Shaping a nanobody against a Marinomonas PepSY domain-containing protein

The target, a PepSY domain-containing protein from Marinomonas, or possibly one domain of it: MYLAKTLCTLILILSAAQAYAECPDWDARAAADKAAEKYVSGKIFKRGMVLKKHLPSKRKEVASYIYVKADDLYYTVYALINSKCNAQIIKRTNGKH

The starting nanobody: QLQLQESGPGLVKPSETLSLTCTVSGGSIRSEVSAWGWIRQPPGKGLEWIGDIFYGGTSDYNPSLENRVTISVDTSKNQFSLKLSSVTAADTAVYYCARVHYRIDKEEKIDVRGQGTLVTVSS

The predicted pose of the binder on its target:
């Protein structure tokens, strides 16, 4: 009983400590790609790339690479990913063949 | 040109909520490349970033203040606001609203700032 309570407490403390850290790169890329697919109604053809971390906000700038079948065009979509892994789309390039 | 103006009470009692509004004129708050933010400068100290928000609701806050701060946007009034709860004398500062401009592969930049409003926390 005592050891089980101690282990649960340690797990919760570690989880809480990470809740307010910056969005990890892997999660930031996933969040950006998902938001970009929705934004242009397309599908990634290459996993997104973290370009930089902005300070002081710790927002990560991510490029997502999307193919839009309806247009038959390839787009780059740029997003800022906040510390809670929420995306703000800031730019889309012109489509390319 | 786009201008920012802070408004709100200059005196707030300890433990209460500091509430300020920033009115955007000469331009629209609806910008995908701009965050709308608050900074403050306590007497004799440097500028401290409080947080900012995009007009669609995506926000970020200074971690030291996050549990007490809320930034909101009212696009119909072309305004954004700051609420800082449970204030103490340490929250006495000149508060500025600001536009934070984002350019790809460049540092974020405050390119427009209000003239500032002093808020004193005192009994």
């Amino acid at each position: 009983m005592y050891l089980a309570k101690t282990l649960c407490t340690l797990i919760l403390i570690l989880s809480a400590a990470q809740a307010y850290a910056e969005c990890p790169d892997w999660d930031a890329r996933a969040a950006a790609d998902k938001a970009a697919e929705k934004y242009v109604s397309g599908k990634i053809f290459k996993r997104g790339m973290v370009l930089k971390k902005h300070l002081p906000s710790k927002r990560k700038e991510v490029a997502s690479y999307i193919y839009v079948k309806a247009d038959d065009l390839y787009y780059t979509v740029y997003a800022l990913i906040n510390s809670k892994c929420n995306a703000q789309i800031i730019k889309r390039t012109n489509g390319k063949h | 040109q786009l201008q920012l103006q802070e408004s709100g009470p200059g005196l707030v009692k300890p433990s209460e909520t500091l509430s300020l509004t920033c009115t955007v004129s000469g331009g629209s708050i609806r910008s995908e490349v701009s965050a709308w933010g608050w900074i403050r400068q306590p007497p004799g100290k440097g500028l401290e970033w409080i947080g900012d928000i995009f007009y669609g609701g995506t926000s970020d806050y200074n971690p030291s203040l996050e549990n007490r701060v809320t930034i909101s946007v009212d696009t119909s009034k072309n305004q954004f606001s700051l609420k800082l709860s449970s204030v103490t004398a340490a929250d006495t500062a000149v508060y500025y609203c600001a536009r934070v401009h984002y350019r790809i592969d460049k540092e974020e930049k405050i390119d427009v700032r209000g003239q500032g409003t002093l808020v004193t926390v005192s009994s």

The site lies mostly on the target's strands, with charged Lys52, Arg59 and Glu61, polar Asn82 and Gln88, and hydrophobic Tyr78, Leu80 and Ile90. Numbering runs sequentially along each chain, without an antibody scheme. All structures and binding outcomes here are computed, not measured. Mutations are always in the nanobody, and each variant is compared with the reference, the best design so far.

Can histidine in place of Phe54 be regarded as beneficial for engaging the target? No, it is predicted to be detrimental. In CDR2, phenylalanine rests against the target's Arg59, Leu80 and Gln88. A smaller, more polar ring may suit that patch less well, but the variant cannot be placed reliably.

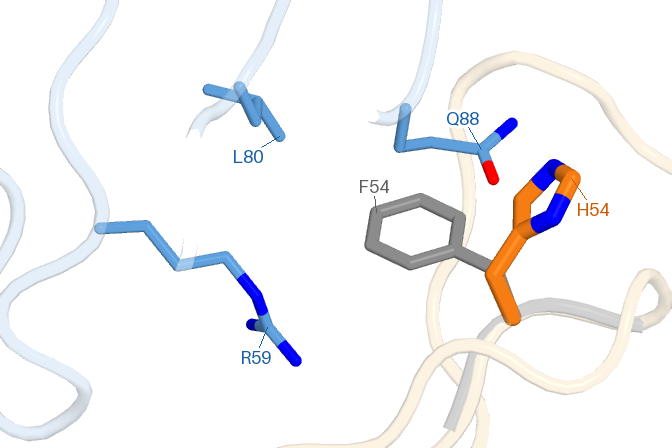
Histidine (orange) in place of Phe54 (gray), laid onto the earlier pose, with target Arg59, Leu80 and Gln88 in blue. Here and below, any dashes link polar atoms that lie close in one sampled model; the text counts only contacts that most of the models share.

What would you expect arginine in place of Glu32, with threonine in place of Gly56, to do to binding? Probably strengthen it. Where glutamate in CDR1 only grazes the target, arginine lies against its Tyr39 and hydrogen-bonds to its Ile89 backbone. Threonine adds a hydrogen bond to target Gln88, where glycine has no lasting contact. Either may help, and both enter the reference.

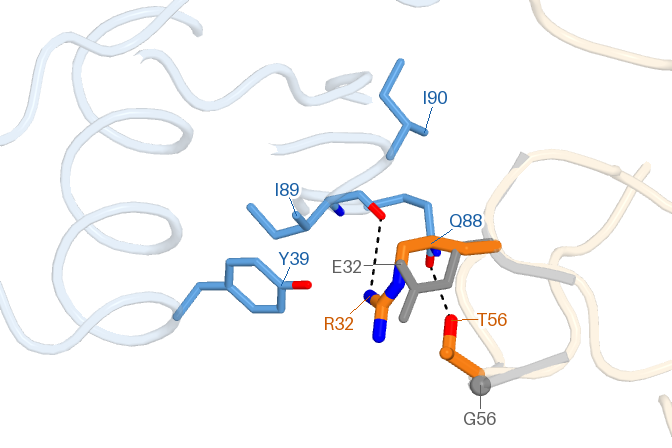
Arginine in place of Glu32 and threonine in place of Gly56, with target Tyr39, Gln88, Ile89 and Ile90.

Is predicted binding gained or reduced with glutamate in place of Arg32 and arginine in place of Asp60? Greatly reduced. Asp60 touches the target's Arg59 and Asn82 and hydrogen-bonds to its Ser83. An arginine here might repel Arg59, compounding the loss of the binder's Arg32, though no dependable structure confirms this.

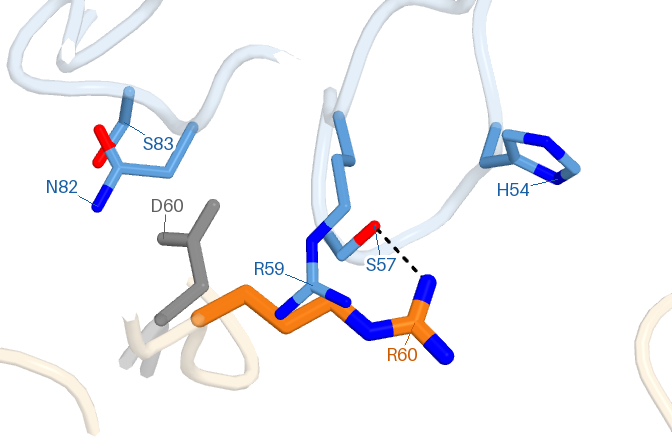
Arginine in place of Asp60, with target Arg59, Asn82 and Ser83.

Up, down or flat: where does methionine in place of Phe54 send predicted binding? Down. The variant's position on the target is uncertain, but the result suggests that a flexible hydrophobic chain cannot stand in for the flat ring.

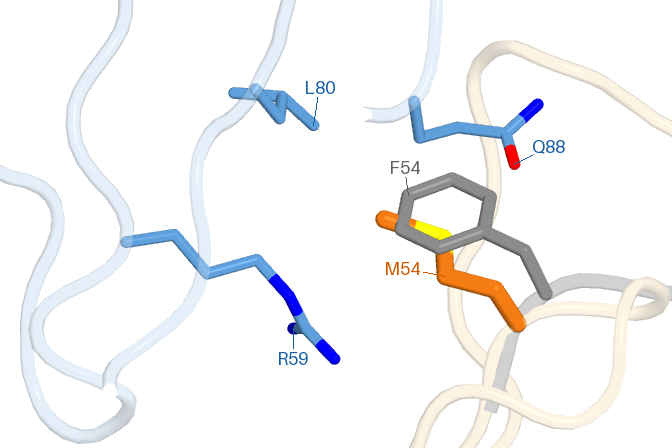
Methionine in place of Phe54, with target Arg59, Leu80 and Gln88.

Will glycine in place of Arg32 let the binder engage more strongly? No, less strongly, by prediction. Glycine has no side chain to lay against target Tyr39, a plausible cause, although the modelled arrangement is unreliable.

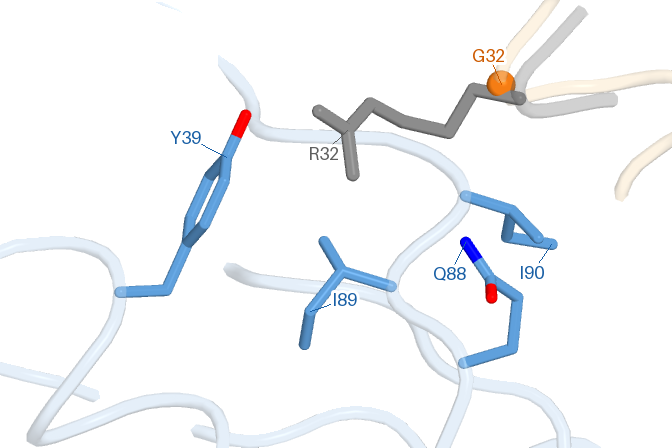
Glycine in place of Arg32, with target Tyr39, Gln88, Ile89 and Ile90.

Can tyrosine in place of Val33 be considered beneficial? No, it is computed to be detrimental. Valine only brushes target Ile90. The much larger tyrosine may not fit, but without a trustworthy structure the cause stays open.

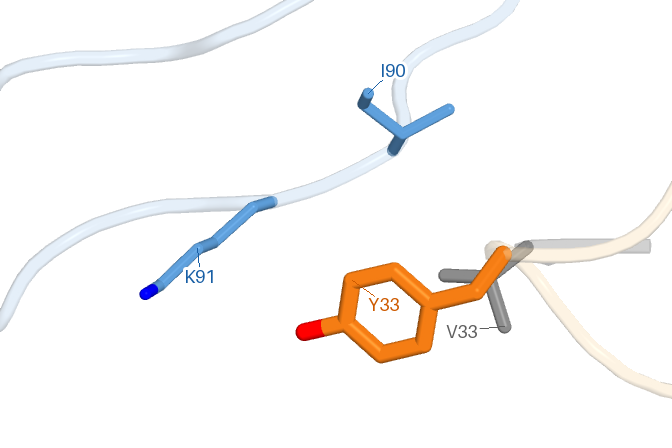
Tyrosine in place of Val33, with target Ile90 and Lys91.

What should glutamine in place of Asp105 do to binding, if anything? It is expected to strengthen it greatly. This CDR3 position keeps its backbone hydrogen bond to target Glu61 and now also reaches target Leu51. Glutamine probably helps both through that packing and by removing a negative charge that sits near Glu61 in the starting design. Elsewhere, the binder's Thr58 meets target Asn86, and its Arg32 trades the bond to target Ile89 for a backbone bond to Gln88. This variant becomes the reference.

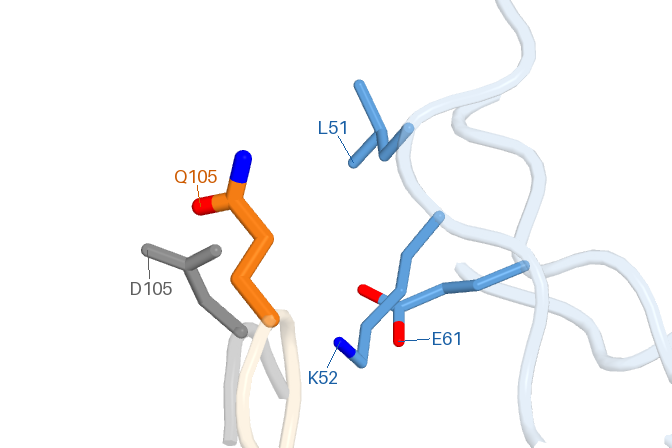
Glutamine in place of Asp105, with target Leu51, Lys52 and Glu61.

Is binding gained or reduced with glycine in place of Arg32 and threonine in place of Ser59? Sharply reduced, in the prediction. Glycine gives up target Tyr39 and the bond to Gln88. Threonine preserves the backbone bond to target Asn82, yet the neighbouring Thr58 loses target Asn82 and Asn86, so both mutations may contribute.

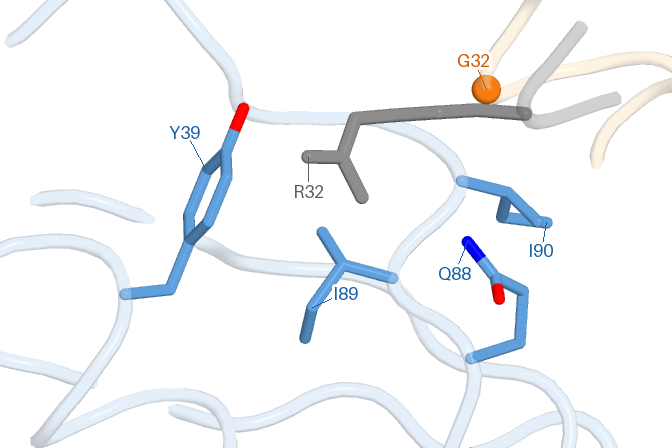
Glycine in place of Arg32, with target Tyr39, Gln88, Ile89 and Ile90.

Does modelled binding go up, go down or stay flat with glycine in place of Arg32 and serine in place of Thr56? Far down. Serine keeps the hydrogen bond to target Gln88, while glycine again forfeits Tyr39. The binder's Phe54 and Thr58 also shed contacts. Glycine is the likelier cause, given its earlier result alone.

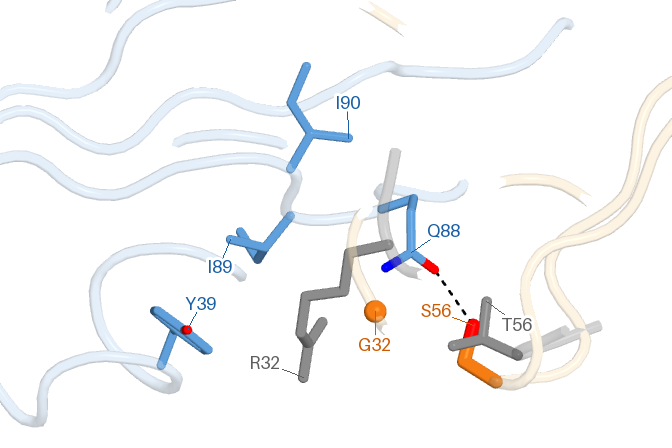
Glycine in place of Arg32 and serine in place of Thr56, with target Tyr39 and Gln88.

Will serine in place of Thr58, with histidine in place of Gln105, make engagement stronger? No, it is predicted to be weaker. Serine, lacking threonine's methyl group, merely skims target Asn82 and Asn86. Histidine retains the backbone bond to target Glu61 but misses Leu51. Either loss of packing could matter.

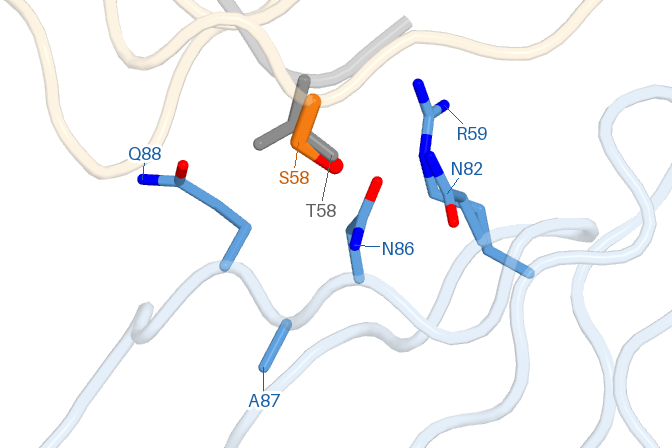
Serine in place of Thr58, with target Asn82, Asn86 and Gln88.

Can asparagine in place of Phe54, with glutamine in place of Thr56, be regarded as beneficial? No, the pair is predicted to be highly detrimental. Asparagine hydrogen-bonds to target Gln88 but lacks the ring's contacts with Arg59 and Leu80, and glutamine loses threonine's bond to Gln88. The framework's Trp49 also leaves target Pro56 and Ser57, suggesting that the nanobody shifts.

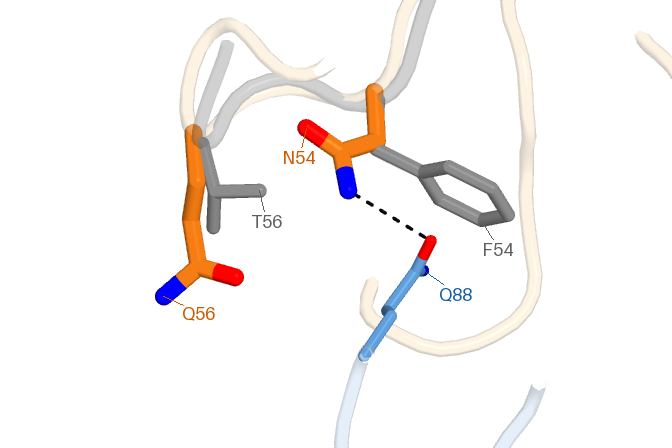
Asparagine in place of Phe54 and glutamine in place of Thr56, with target Gln88 and the old binder laid onto the new pose.

What would you expect from leucine in place of Asp52 and tryptophan in place of Ile53? Probably weaker binding. Leucine cannot form aspartate's salt bridge with target Arg59, and tryptophan finds no stable partner where isoleucine grazes that arginine. The binder's Ser59 also loses its bond to target Asn82. The missing salt bridge is a likely cause, though it is not tested alone.

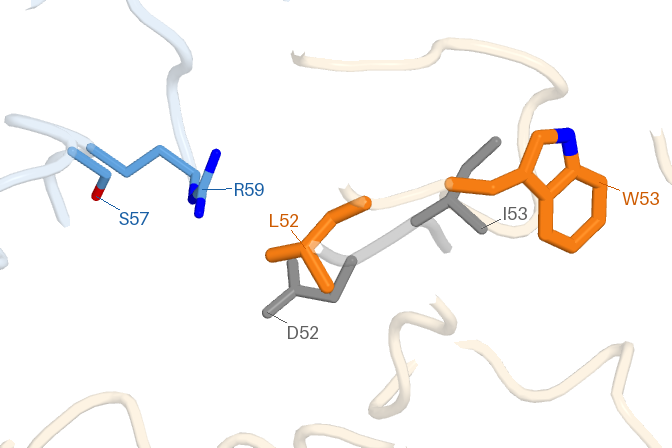
Leucine in place of Asp52 and tryptophan in place of Ile53, with target Ser57 and Arg59.

Is computed binding gained or reduced with threonine in place of Ser59 and glutamine in place of Ile104? Greatly reduced. Isoleucine nestles against target Tyr78, Ile90 and Lys91. Glutamine touches Tyr78 and Glu61 and hydrogen-bonds to Lys91, but loses Ile90, so polar contacts may be a poor exchange for hydrophobic ones. Threonine keeps the backbone bond to target Asn82 but may share the blame.

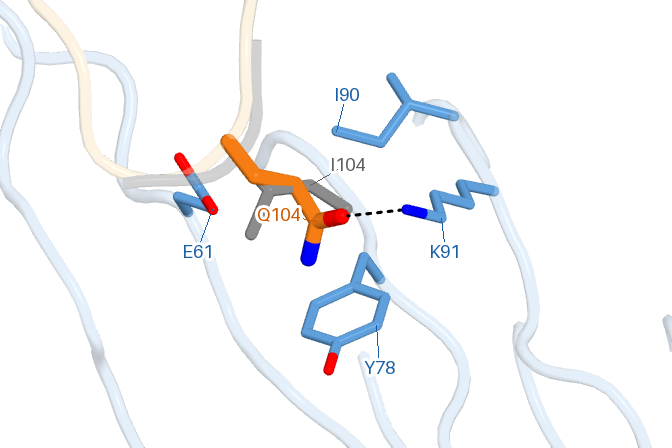
Glutamine in place of Ile104, with target Glu61, Tyr78, Ile90 and Lys91.

Up, down or flat: how does predicted binding move with asparagine in place of Phe54 and histidine in place of Ser59? Steeply down. Histidine maintains the backbone bond to target Asn82. Asparagine again bonds to target Gln88 while abandoning Arg59 and Leu80, and the binder's Thr56 loses its own bond to Gln88. Losing the ring probably accounts for part of the drop.

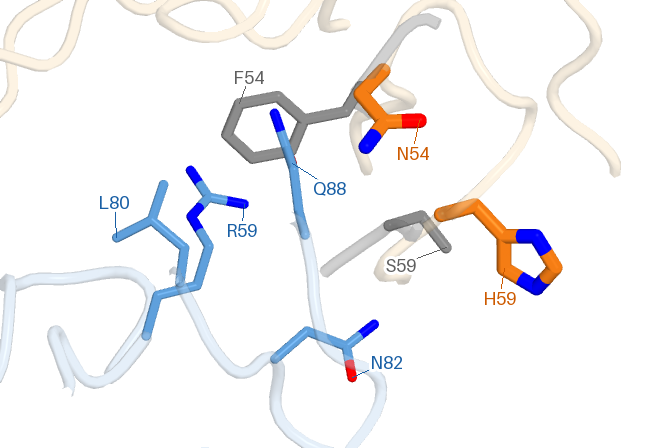
Asparagine in place of Phe54 and histidine in place of Ser59, with target Arg59, Leu80, Asn82 and Gln88.

Will methionine in place of Arg32, with isoleucine in place of Thr58, let the binder engage more strongly? Yes, more strongly, as modelled. Methionine lacks the backbone bond to target Gln88, but keeps Tyr39 and adds Ile89 and Ile90. Isoleucine holds target Asn82 and Asn86 and extends to Gln88. Broader packing may explain the gain, and both mutations join the reference.

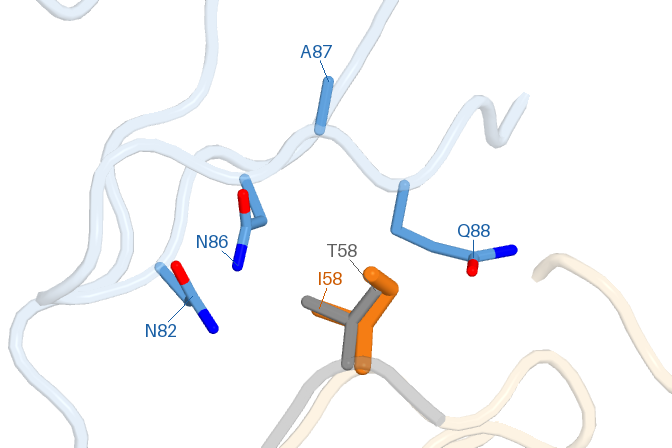
Isoleucine in place of Thr58, with target Asn82, Asn86 and Gln88.

Can leucine in place of Phe54 be counted as beneficial? No, it is predicted to be detrimental. Leucine still meets target Arg59 and Gln88 but misses Leu80, and the binder's Val33 slips off target Ile90. The ring's longer reach seems to matter.

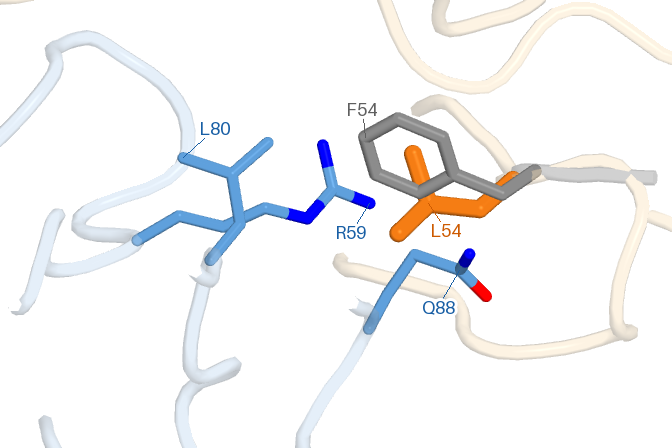
Leucine in place of Phe54, with target Arg59, Leu80 and Gln88.

What would you expect proline in place of Phe54 to do to binding? Probably weaken it severely. Of the ring's target partners only Gln88 remains, and a new backbone bond from the binder's Ile58 to target Arg59 apparently cannot compensate. Proline may also strain the CDR2 backbone.

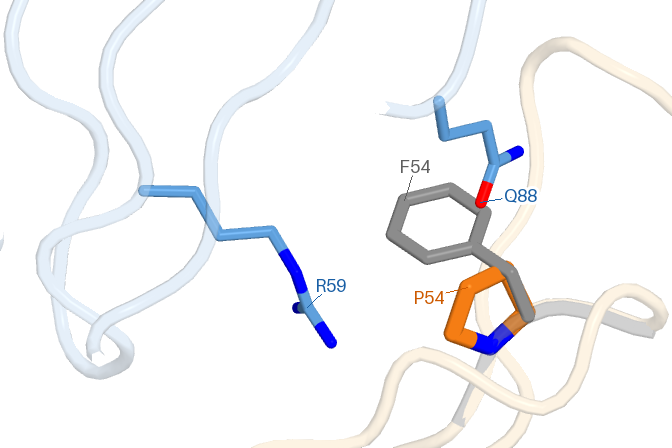
Proline in place of Phe54, with target Arg59 and Gln88 and the old binder laid onto the new pose.

The best design carries methionine in place of Glu32, threonine in place of Gly56, isoleucine in place of Thr58 and glutamine in place of Asp105. Its interface is modelled with confidence, and it is predicted to bind far better than the start.

Its sequence: QLQLQESGPGLVKPSETLSLTCTVSGGSIRSMVSAWGWIRQPPGKGLEWIGDIFYTGISDYNPSLENRVTISVDTSKNQFSLKLSSVTAADTAVYYCARVHYRIQKEEKIDVRGQGTLVTVSS

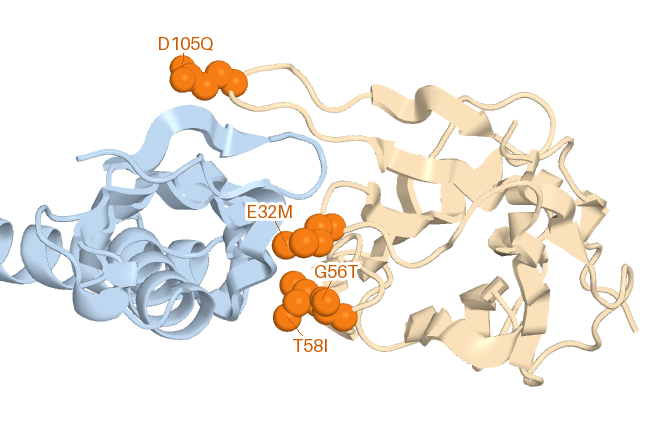
The whole final complex, with the target pale blue, the binder pale orange and side chains that differ from the start as orange spheres.

The predictions favor a binder that packs closely along the target's strands and respects their charges. Phenylalanine at binder position 54, covering target Arg59, Leu80 and Gln88, outranks every replacement tried. Position 32 suits a long, non-acidic side chain that reaches target Tyr39, and position 105 suits neutral glutamine beside target Leu51 and Glu61.

On the less direct evidence of paired mutations, the predictions also favor a small hydrogen-bonding residue at binder position 56, isoleucines at 58 and 104, and aspartates at 52 and 60 near target Arg59. The binder's Trp49, Tyr102, Glu66 and Glu107 supply further packing and salt bridges, but are never varied. Avoid glycine at 32, tyrosine at 33 and a negative charge at 105, and be wary of a positive charge at 60, a polar residue at 104 or anything larger than serine at 59.